Client: The target is a DUF2004 domain-containing protein from Flavobacterium: MHKTTFLFFWLLLQVQAQSGLPLVKGFEKADFTHPDQQEYQRSWVVNQRSIVLDIYFDNPQTNAEELQQINAFIAQIDTWDNQFCQQFKTDIQSGTKNMVRDYFEFHSELINGKSDQFLKMTRLKRIGIFPNSPEYYAVFDYSLDPEQTDYLLVITVDKNGKILSITIES

My starting binder is a nanobody, numbered sequentially along its chain: QVQLVETGGGLVQPGGSLKLSCAASGSLASFLIVGWYRQAPGKQRELVATMFADKVIRSEDSVKGRFTISRDNAKNTVYLQMNSLKPEDTAVYYCNAERFKGGYREYWGQGTQVTVSS

Backbone model:
């Protein structure tokens, strides 16, 4: 299984029962052009910034229930981005070792050791959604500055946006 | 399955020095974060020093200037150079390594005893 952290290719999902069911927001039937395609990608706006939204299905065909869940999840992304950035603030101030503080301290020269600068510069770059996963549902990839670091701060969540883990990836 | 094995502990007089080694059974280069922890009798395990890649990012205040963490990926070994040892440094010292690529994994060594006593 090839990886970069997540596969960022193409569009699309099949939406077979569209006539009575909601589409995935921002995707249309034309975006679902190949029935054996498992990975779908689109530019997406979160809190007024463009990111990559990637959806990866275990099986090429999907159903209305999966699409409804994806739409419900997507509707909350702006809120969760705000909450995760607040979590970064809390974690930097923690006395306990954690991934956010380690990421912050490793990059301290880029931000003159200032947590407010870190919080201002660190941005969501990509969300990967795994609709068929029984445990984790999505990953949120944050970067301090993709031109100066290859390391990402990655938040894994369940379908309700509950944080399951925060990790560092490259 | 990676194993970490600490060596270099022992009995030393106050003011003395020791160098701890932590040998990894696999490629140390795959571990982005490495560190040393210690646990004195009756106390909780506490962080001594941490490296992110090849950069030291944290040292406990009581050991700053006296203890130095380093890593040699070619030898698959993490080190802790301990100088100006004090009785309060007496503890079991543990090596820790964290790998992120390919799924998060955390590994601990079995510990090595350091005793600072006259």
């Amino acid at each position: 299984m090839h990886k970069t952290t997540f596969l960022f290719f193409w569009l699309l999902l099949q939406v077979q029962a569209q006539s009575g069911l909601p589409l995935v927001k921002g995707f249309e039937k034309a975006d679902f052009t190949h029935p054996d395609q498992q990975e779908y990608q689109r530019s997406w706006v979160v809190n007024q910034r463009s990111i990559v939204l990637d959806i990866y299905f275990d099986n090429p065909q999907t159903n209305a229930e999966e699409l409804q869940q994806i739409n419900a999840f997507i509707a909350q992304i702006d809120t969760w981005d705000n909450q995760f950035c607040q979590q970064f603030k809390t974690d930097i101030q923690s006395g306990t070792k954690n991934m956010v503080r380690d990421y912050f301290e490793f990059h301290s020269e880029l931000i003159n050791g200032k947590s407010d600068q870190f919080l201002k510069m660190t941005r969501l770059k990509r969300i990967g959604i795994f609709p068929n996963s029984p445990e984790y549902y999505a990953v949120f990839d944050y970067s301090l500055d993709p031109e100066q670091t290859d390391y990402l701060l990655v938040i894994t969540v369940d379908k309700n946006g509950k944080i399951l883990s925060i990790t560092i990836e490259s | 399955q990676v194993q970490l094995v600490e060596t270099g502990g022992g009995l030393v007089q106050p003011g003395g020095s020791l160098k701890l080694s932590c040998a990894a059974s696999g490629s140390l280069a795959s571990f982005l974060i490495v560190g040393w922890y210690r646990q004195a009798p009756g106390k909780q395990r506490e962080l001594v020093a941490t490296m992110f890649a090849d950069k030291v990012i944290r040292s406990e205040d009581s050991v700053k200037g006296r203890f130095t963490i380093s890593r040699d990926n070619a030898k698959n070994t993490v080190y802790l150079q301990m100088n100006s040892l004090k009785p309060e440094d007496t503890a079991v010292y543990y090596c820790n390594a964290e790998r992120f690529k390919g799924g998060y994994r955390e590994y601990w060594g079995q510990g090595t005893q350091v005793t600072v006593s006259s």

How does it sit?

Consultant: All structures and binding effects here are computed, not measured. The nanobody covers a helical stretch of the target and a neighbouring strand and loops. In CDR1, L32 lies against target Y151 and I168, and I33 against D102. In CDR2, F52 touches target D102, F106, Y151 and I168, while I57 rests on D102, E105 and F106. Binder K55 hydrogen-bonds to the backbone of target F106, and binder R58 pairs with D102. In CDR3, E98 forms a salt bridge with target K97, F100 meets M99, T167 and I168, and Y104 touches M99.

Client: What does the first step, I57N with Y104K, do?

Consultant: It scores far below the start, with no reliable pose. Both replacements put polar groups where larger nonpolar surfaces met the target, at its helix and at M99. Either could be responsible.

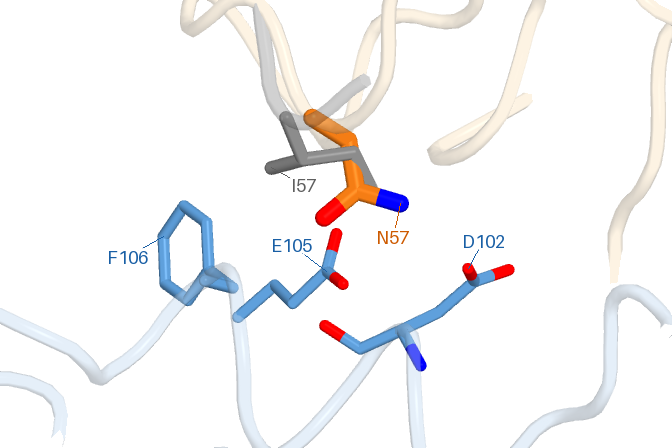
I57N overlaid on the earlier pose beside target D102, E105 and F106, with the old side chain gray, the new one orange and target residues blue. Each close-up shows one of several predicted models, with close polar atoms joined by dashes; the text follows the consensus of the predictions, so the two can differ.

Client: And I57T alone?

Consultant: A large predicted loss, without a dependable placement. Threonine keeps isoleucine's branching but is shorter and more polar, so it probably covers target F106 and its helical neighbours less well.

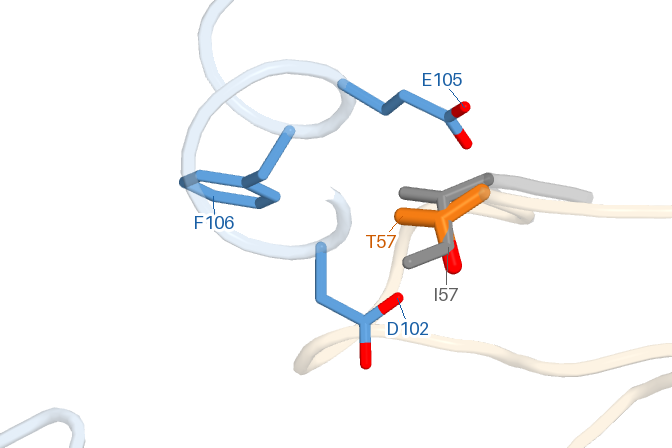
I57T overlaid on the earlier pose, with target D102, E105 and F106.

Client: What about F52I with A53M?

Consultant: That pair ranks far lower, and its position is uncertain. It removes the ring bridging target F106, Y151 and I168, and enlarges an alanine that only grazed F106 and Y151. Lost reach and crowding are both plausible.

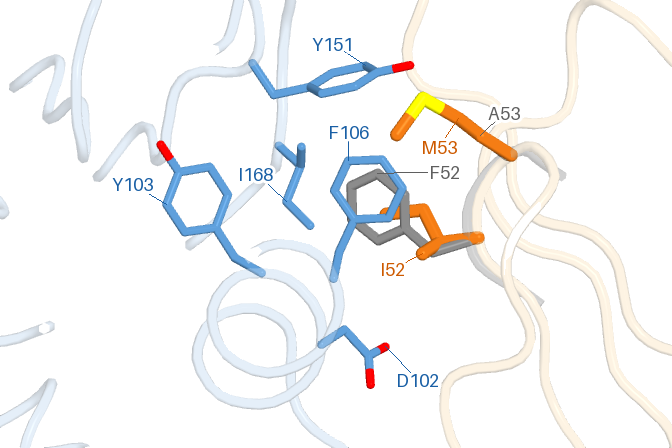
F52I and A53M overlaid on the earlier pose, near target F106, Y151 and I168.

Client: How does I33H fare?

Consultant: It is predicted to bind much more weakly, with no clear pose. Binder I33 rests against target D102, and a flat, polar ring may fit that space poorly.

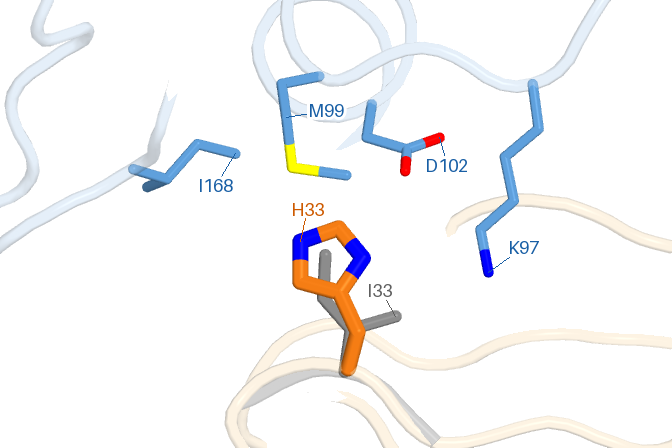
I33H with target K97, M99, D102 and I168.

Client: What about L32I with I57V?

Consultant: They score far below the start, and the placement becomes unreliable. Both stay hydrophobic, but one shifts a branch beside target Y151 and I168 and the other removes a carbon beside the helix. Shape seems to matter, though I cannot say at which position.

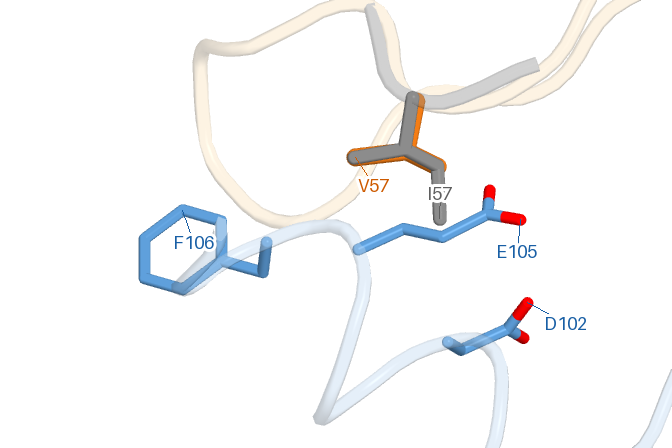
I57V overlaid on the earlier pose, with target D102, E105 and F106.

Client: And F52V?

Consultant: It ranks far lower, with no settled pose. Valine is probably too short to span the gap between the target's helix and its Y151 and I168, as phenylalanine does.

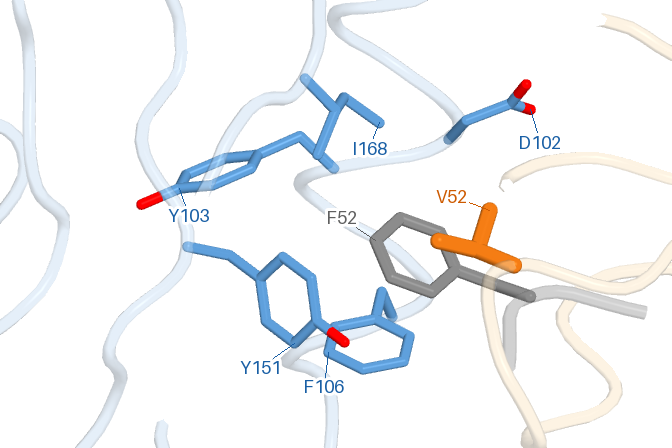
F52V with target D102, Y103, F106, Y151 and I168.

Client: What comes of L32Y with Y104D?

Consultant: A large predicted loss, leaving the binder's position in doubt. Tyrosine may crowd target Y151 and I168, while aspartate offers little to the nonpolar target M99. Their effects cannot be separated.

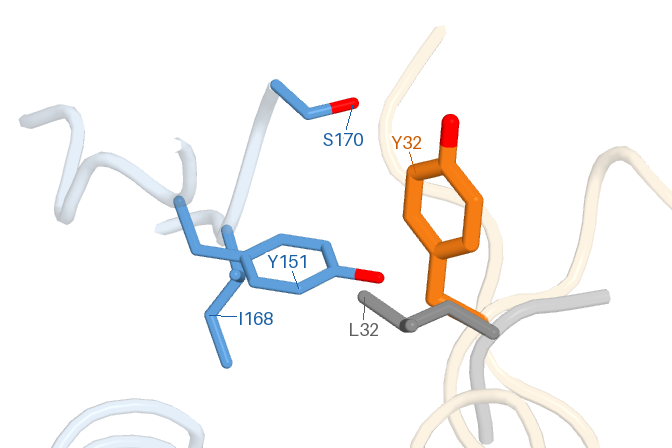
L32Y with target Y151, I168 and S170.

Client: What about S30D with K101R?

Consultant: This pair scores above the start and becomes the best design so far, so later steps build on it. Neither binder position, in CDR1 and CDR3 respectively, touches the target consistently before or after. Contacts do not explain the gain.

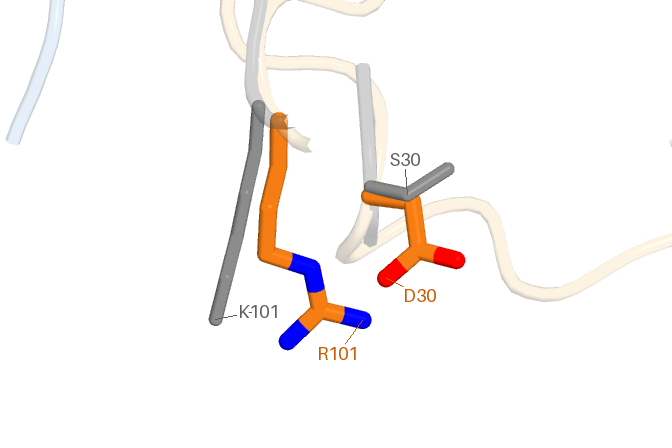
S30D and K101R, with no target residue close enough to draw.

Client: How does F100L compare with that?

Consultant: It is predicted to bind more weakly. Leucine keeps target M99 and I168 but loses T167, suggesting too short a reach along the strand. Binder I33 picks up M99, apparently without compensating.

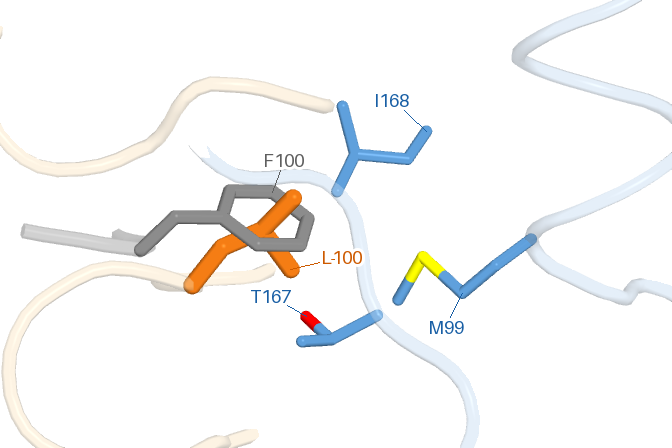
F100L with target M99, T167 and I168.

Client: And L32F with I57F?

Consultant: They rank far lower, with no trustworthy pose. Rings replace the aliphatic side chains facing target Y151 and I168 and the helix at F106. Either may be too bulky.

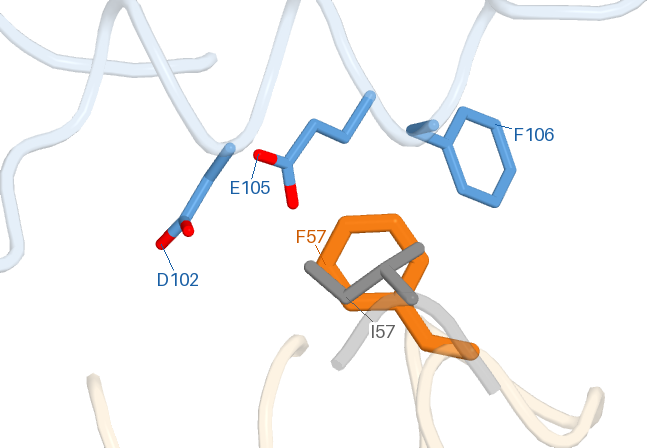
I57F with target D102, E105 and F106.

Client: What does F52Y with I57K give?

Consultant: A large predicted loss and an uncertain placement. Tyrosine adds a hydroxyl among largely hydrophobic target residues. Lysine could in principle pair with target D102 or E105, but gives up isoleucine's fit against F106. Either might cause the drop.

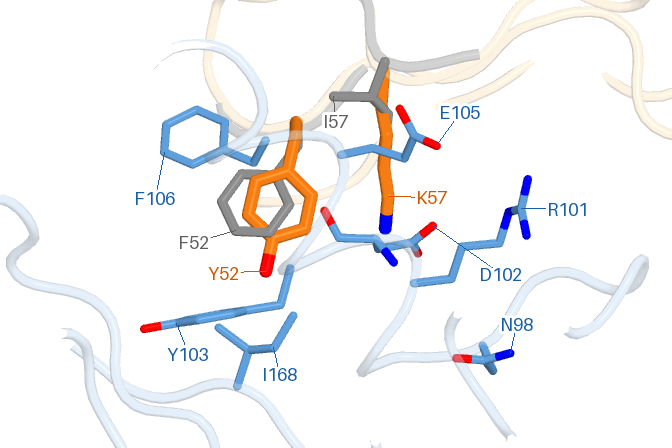
F52Y and I57K overlaid on the earlier pose, near target D102, E105, F106 and I168.

Client: What about L32F with F100Y?

Consultant: They score far below the best design so far, without a reliable pose. Both enlarge side chains that meet target I168, so crowding along the strand is possible, though neither is tested alone.

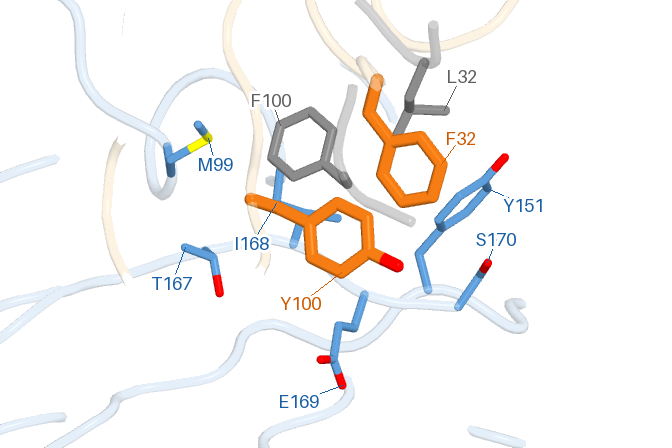
L32F and F100Y near target M99, Y151, T167 and I168.

Client: And F52L?

Consultant: It ranks lower. Leucine still touches target D102 and F106 but lets go of Y151 and I168. Binder I33 also loses target D102, and binder F100 loses I168. Reaching only the helix seems to loosen the surrounding interface.

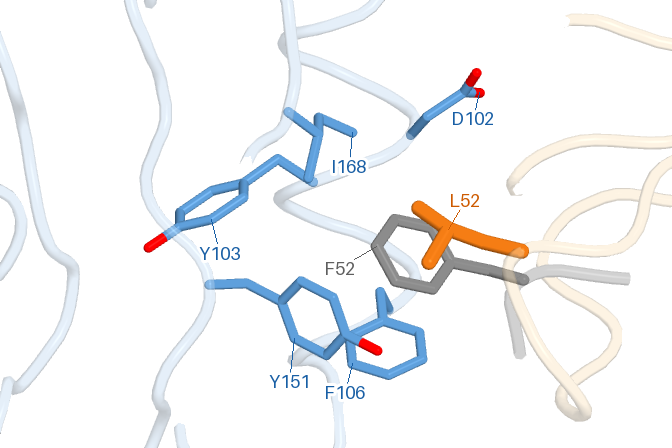
F52L with target D102, Y103, F106, Y151 and I168.

Client: How does E98A do?

Consultant: It is predicted to bind much more weakly, with no clear pose. Alanine removes a possible repulsion from target D102, but also the salt bridge to target K97, which appears to matter more.

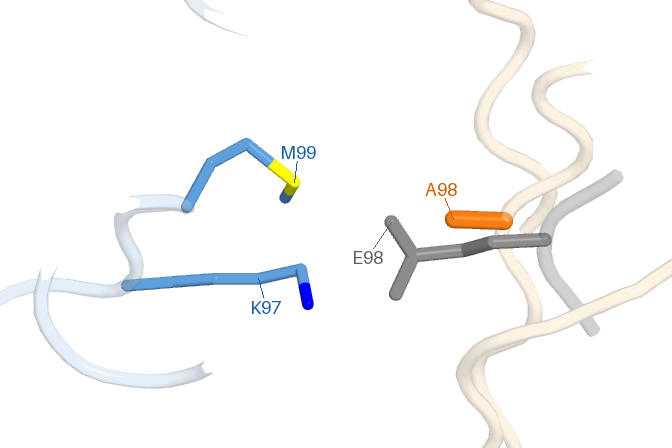
E98A with target K97 and M99.

Client: What about R101K, restoring the binder's original lysine?

Consultant: It ranks higher and becomes the best design so far. Neither side chain holds a lasting target contact, so the reason is unclear. Only S30D now differs from the start, which suggests that it supplied the earlier gain.

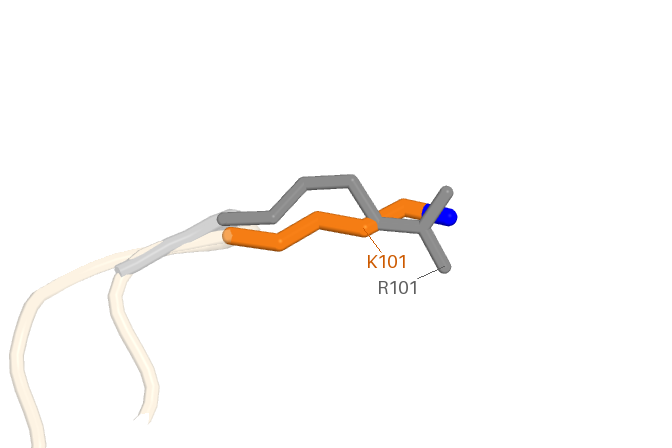
R101K, with no target residue close enough to draw.

Client: And E98Y?

Consultant: A predicted loss. Tyrosine lies against target K97 and M99, and binder I33 gains M99, but the salt bridge is gone. Unlike alanine, the ring preserves a pose, so packing may partly substitute for charge pairing.

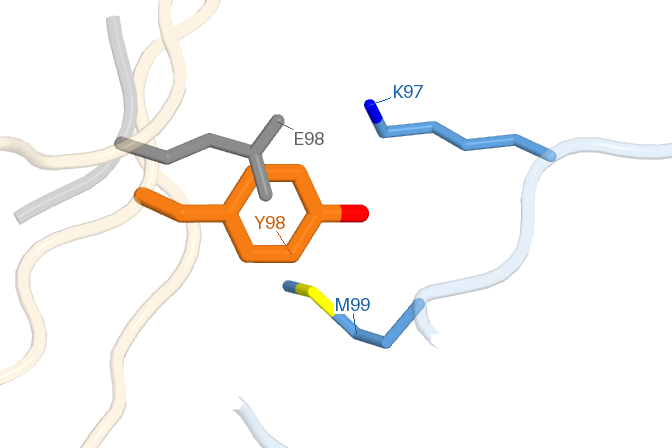
E98Y with target K97 and M99.

Client: What does R58K do?

Consultant: It scores below the best design so far. There, binder R58 forms salt bridges with target D102 and E105, despite lying near the target's own R101. Lysine keeps the charge but makes no consistent contact, so arginine's longer reach and broader tip probably help.

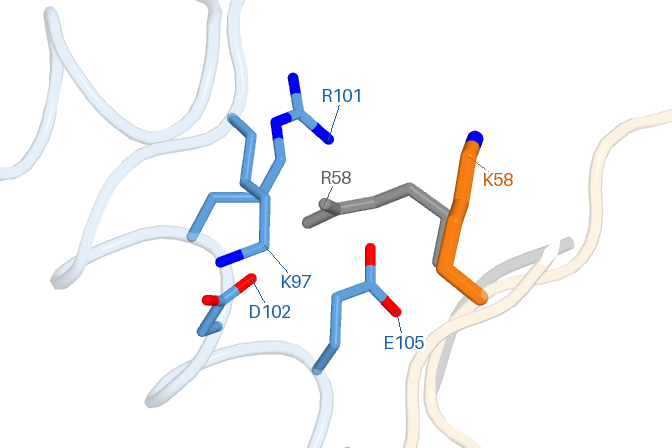
R58K with target K97, R101, D102 and E105.

Client: What about F52M with F100M?

Consultant: They are predicted to bind much more tightly and are carried forward. Binder M52 gives up target D102 but keeps F106, Y151 and I168. Binder M100 gives up I168 but keeps M99 and T167. Elsewhere, binder T50 gains target K97, and Y104 gains T167. Each methionine retains contacts that leucine lost, so a long, flexible chain may fit well here, but neither can take the credit alone.

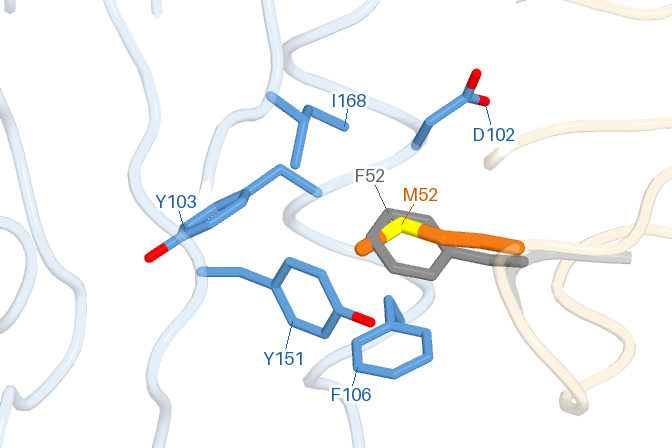
F52M with target D102, Y103, F106, Y151 and I168.

Client: Which design is best overall?

Consultant: The one carrying S30D, F52M and F100M, which ranks far above the start and has a confidently predicted interface: QVQLVETGGGLVQPGGSLKLSCAASGSLADFLIVGWYRQAPGKQRELVATMMADKVIRSEDSVKGRFTISRDNAKNTVYLQMNSLKPEDTAVYYCNAERMKGGYREYWGQGTQVTVSS

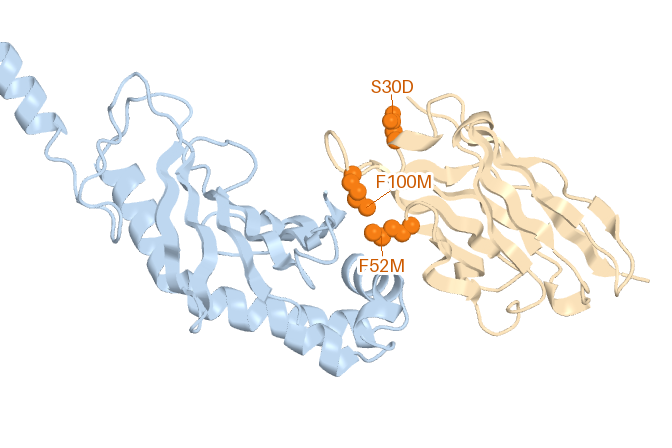
The final complex, with the target pale blue, the binder pale orange and the side chains that differ from the start as orange spheres.

Client: So what does this target want from a binder?

Consultant: The predictions favor well-fitted hydrophobic side chains bordered by charge pairs. Binder position 52 should reach target F106, Y151 and I168, and position 100 should reach M99 and T167. Methionine at both does best. Keep binder I33 and I57 against the helix. L32 and Y104 are also worth keeping, though they were only changed in pairs.

Around that core, the predictions favor binder E98 opposite target K97, and arginine over lysine at 58, although its salt bridges are absent from the final model. Binder K55, never replaced, holds the backbone of target F106 and pairs with E109. Binder D30 and K101 are preferred for reasons the contacts do not reveal.

Avoid valine or leucine at 52, leucine at 100, histidine at 33, threonine at 57 and losing the acid at 98. Be wary of added aromatic bulk at 32 or 57, since every pair that included it brought a large predicted loss.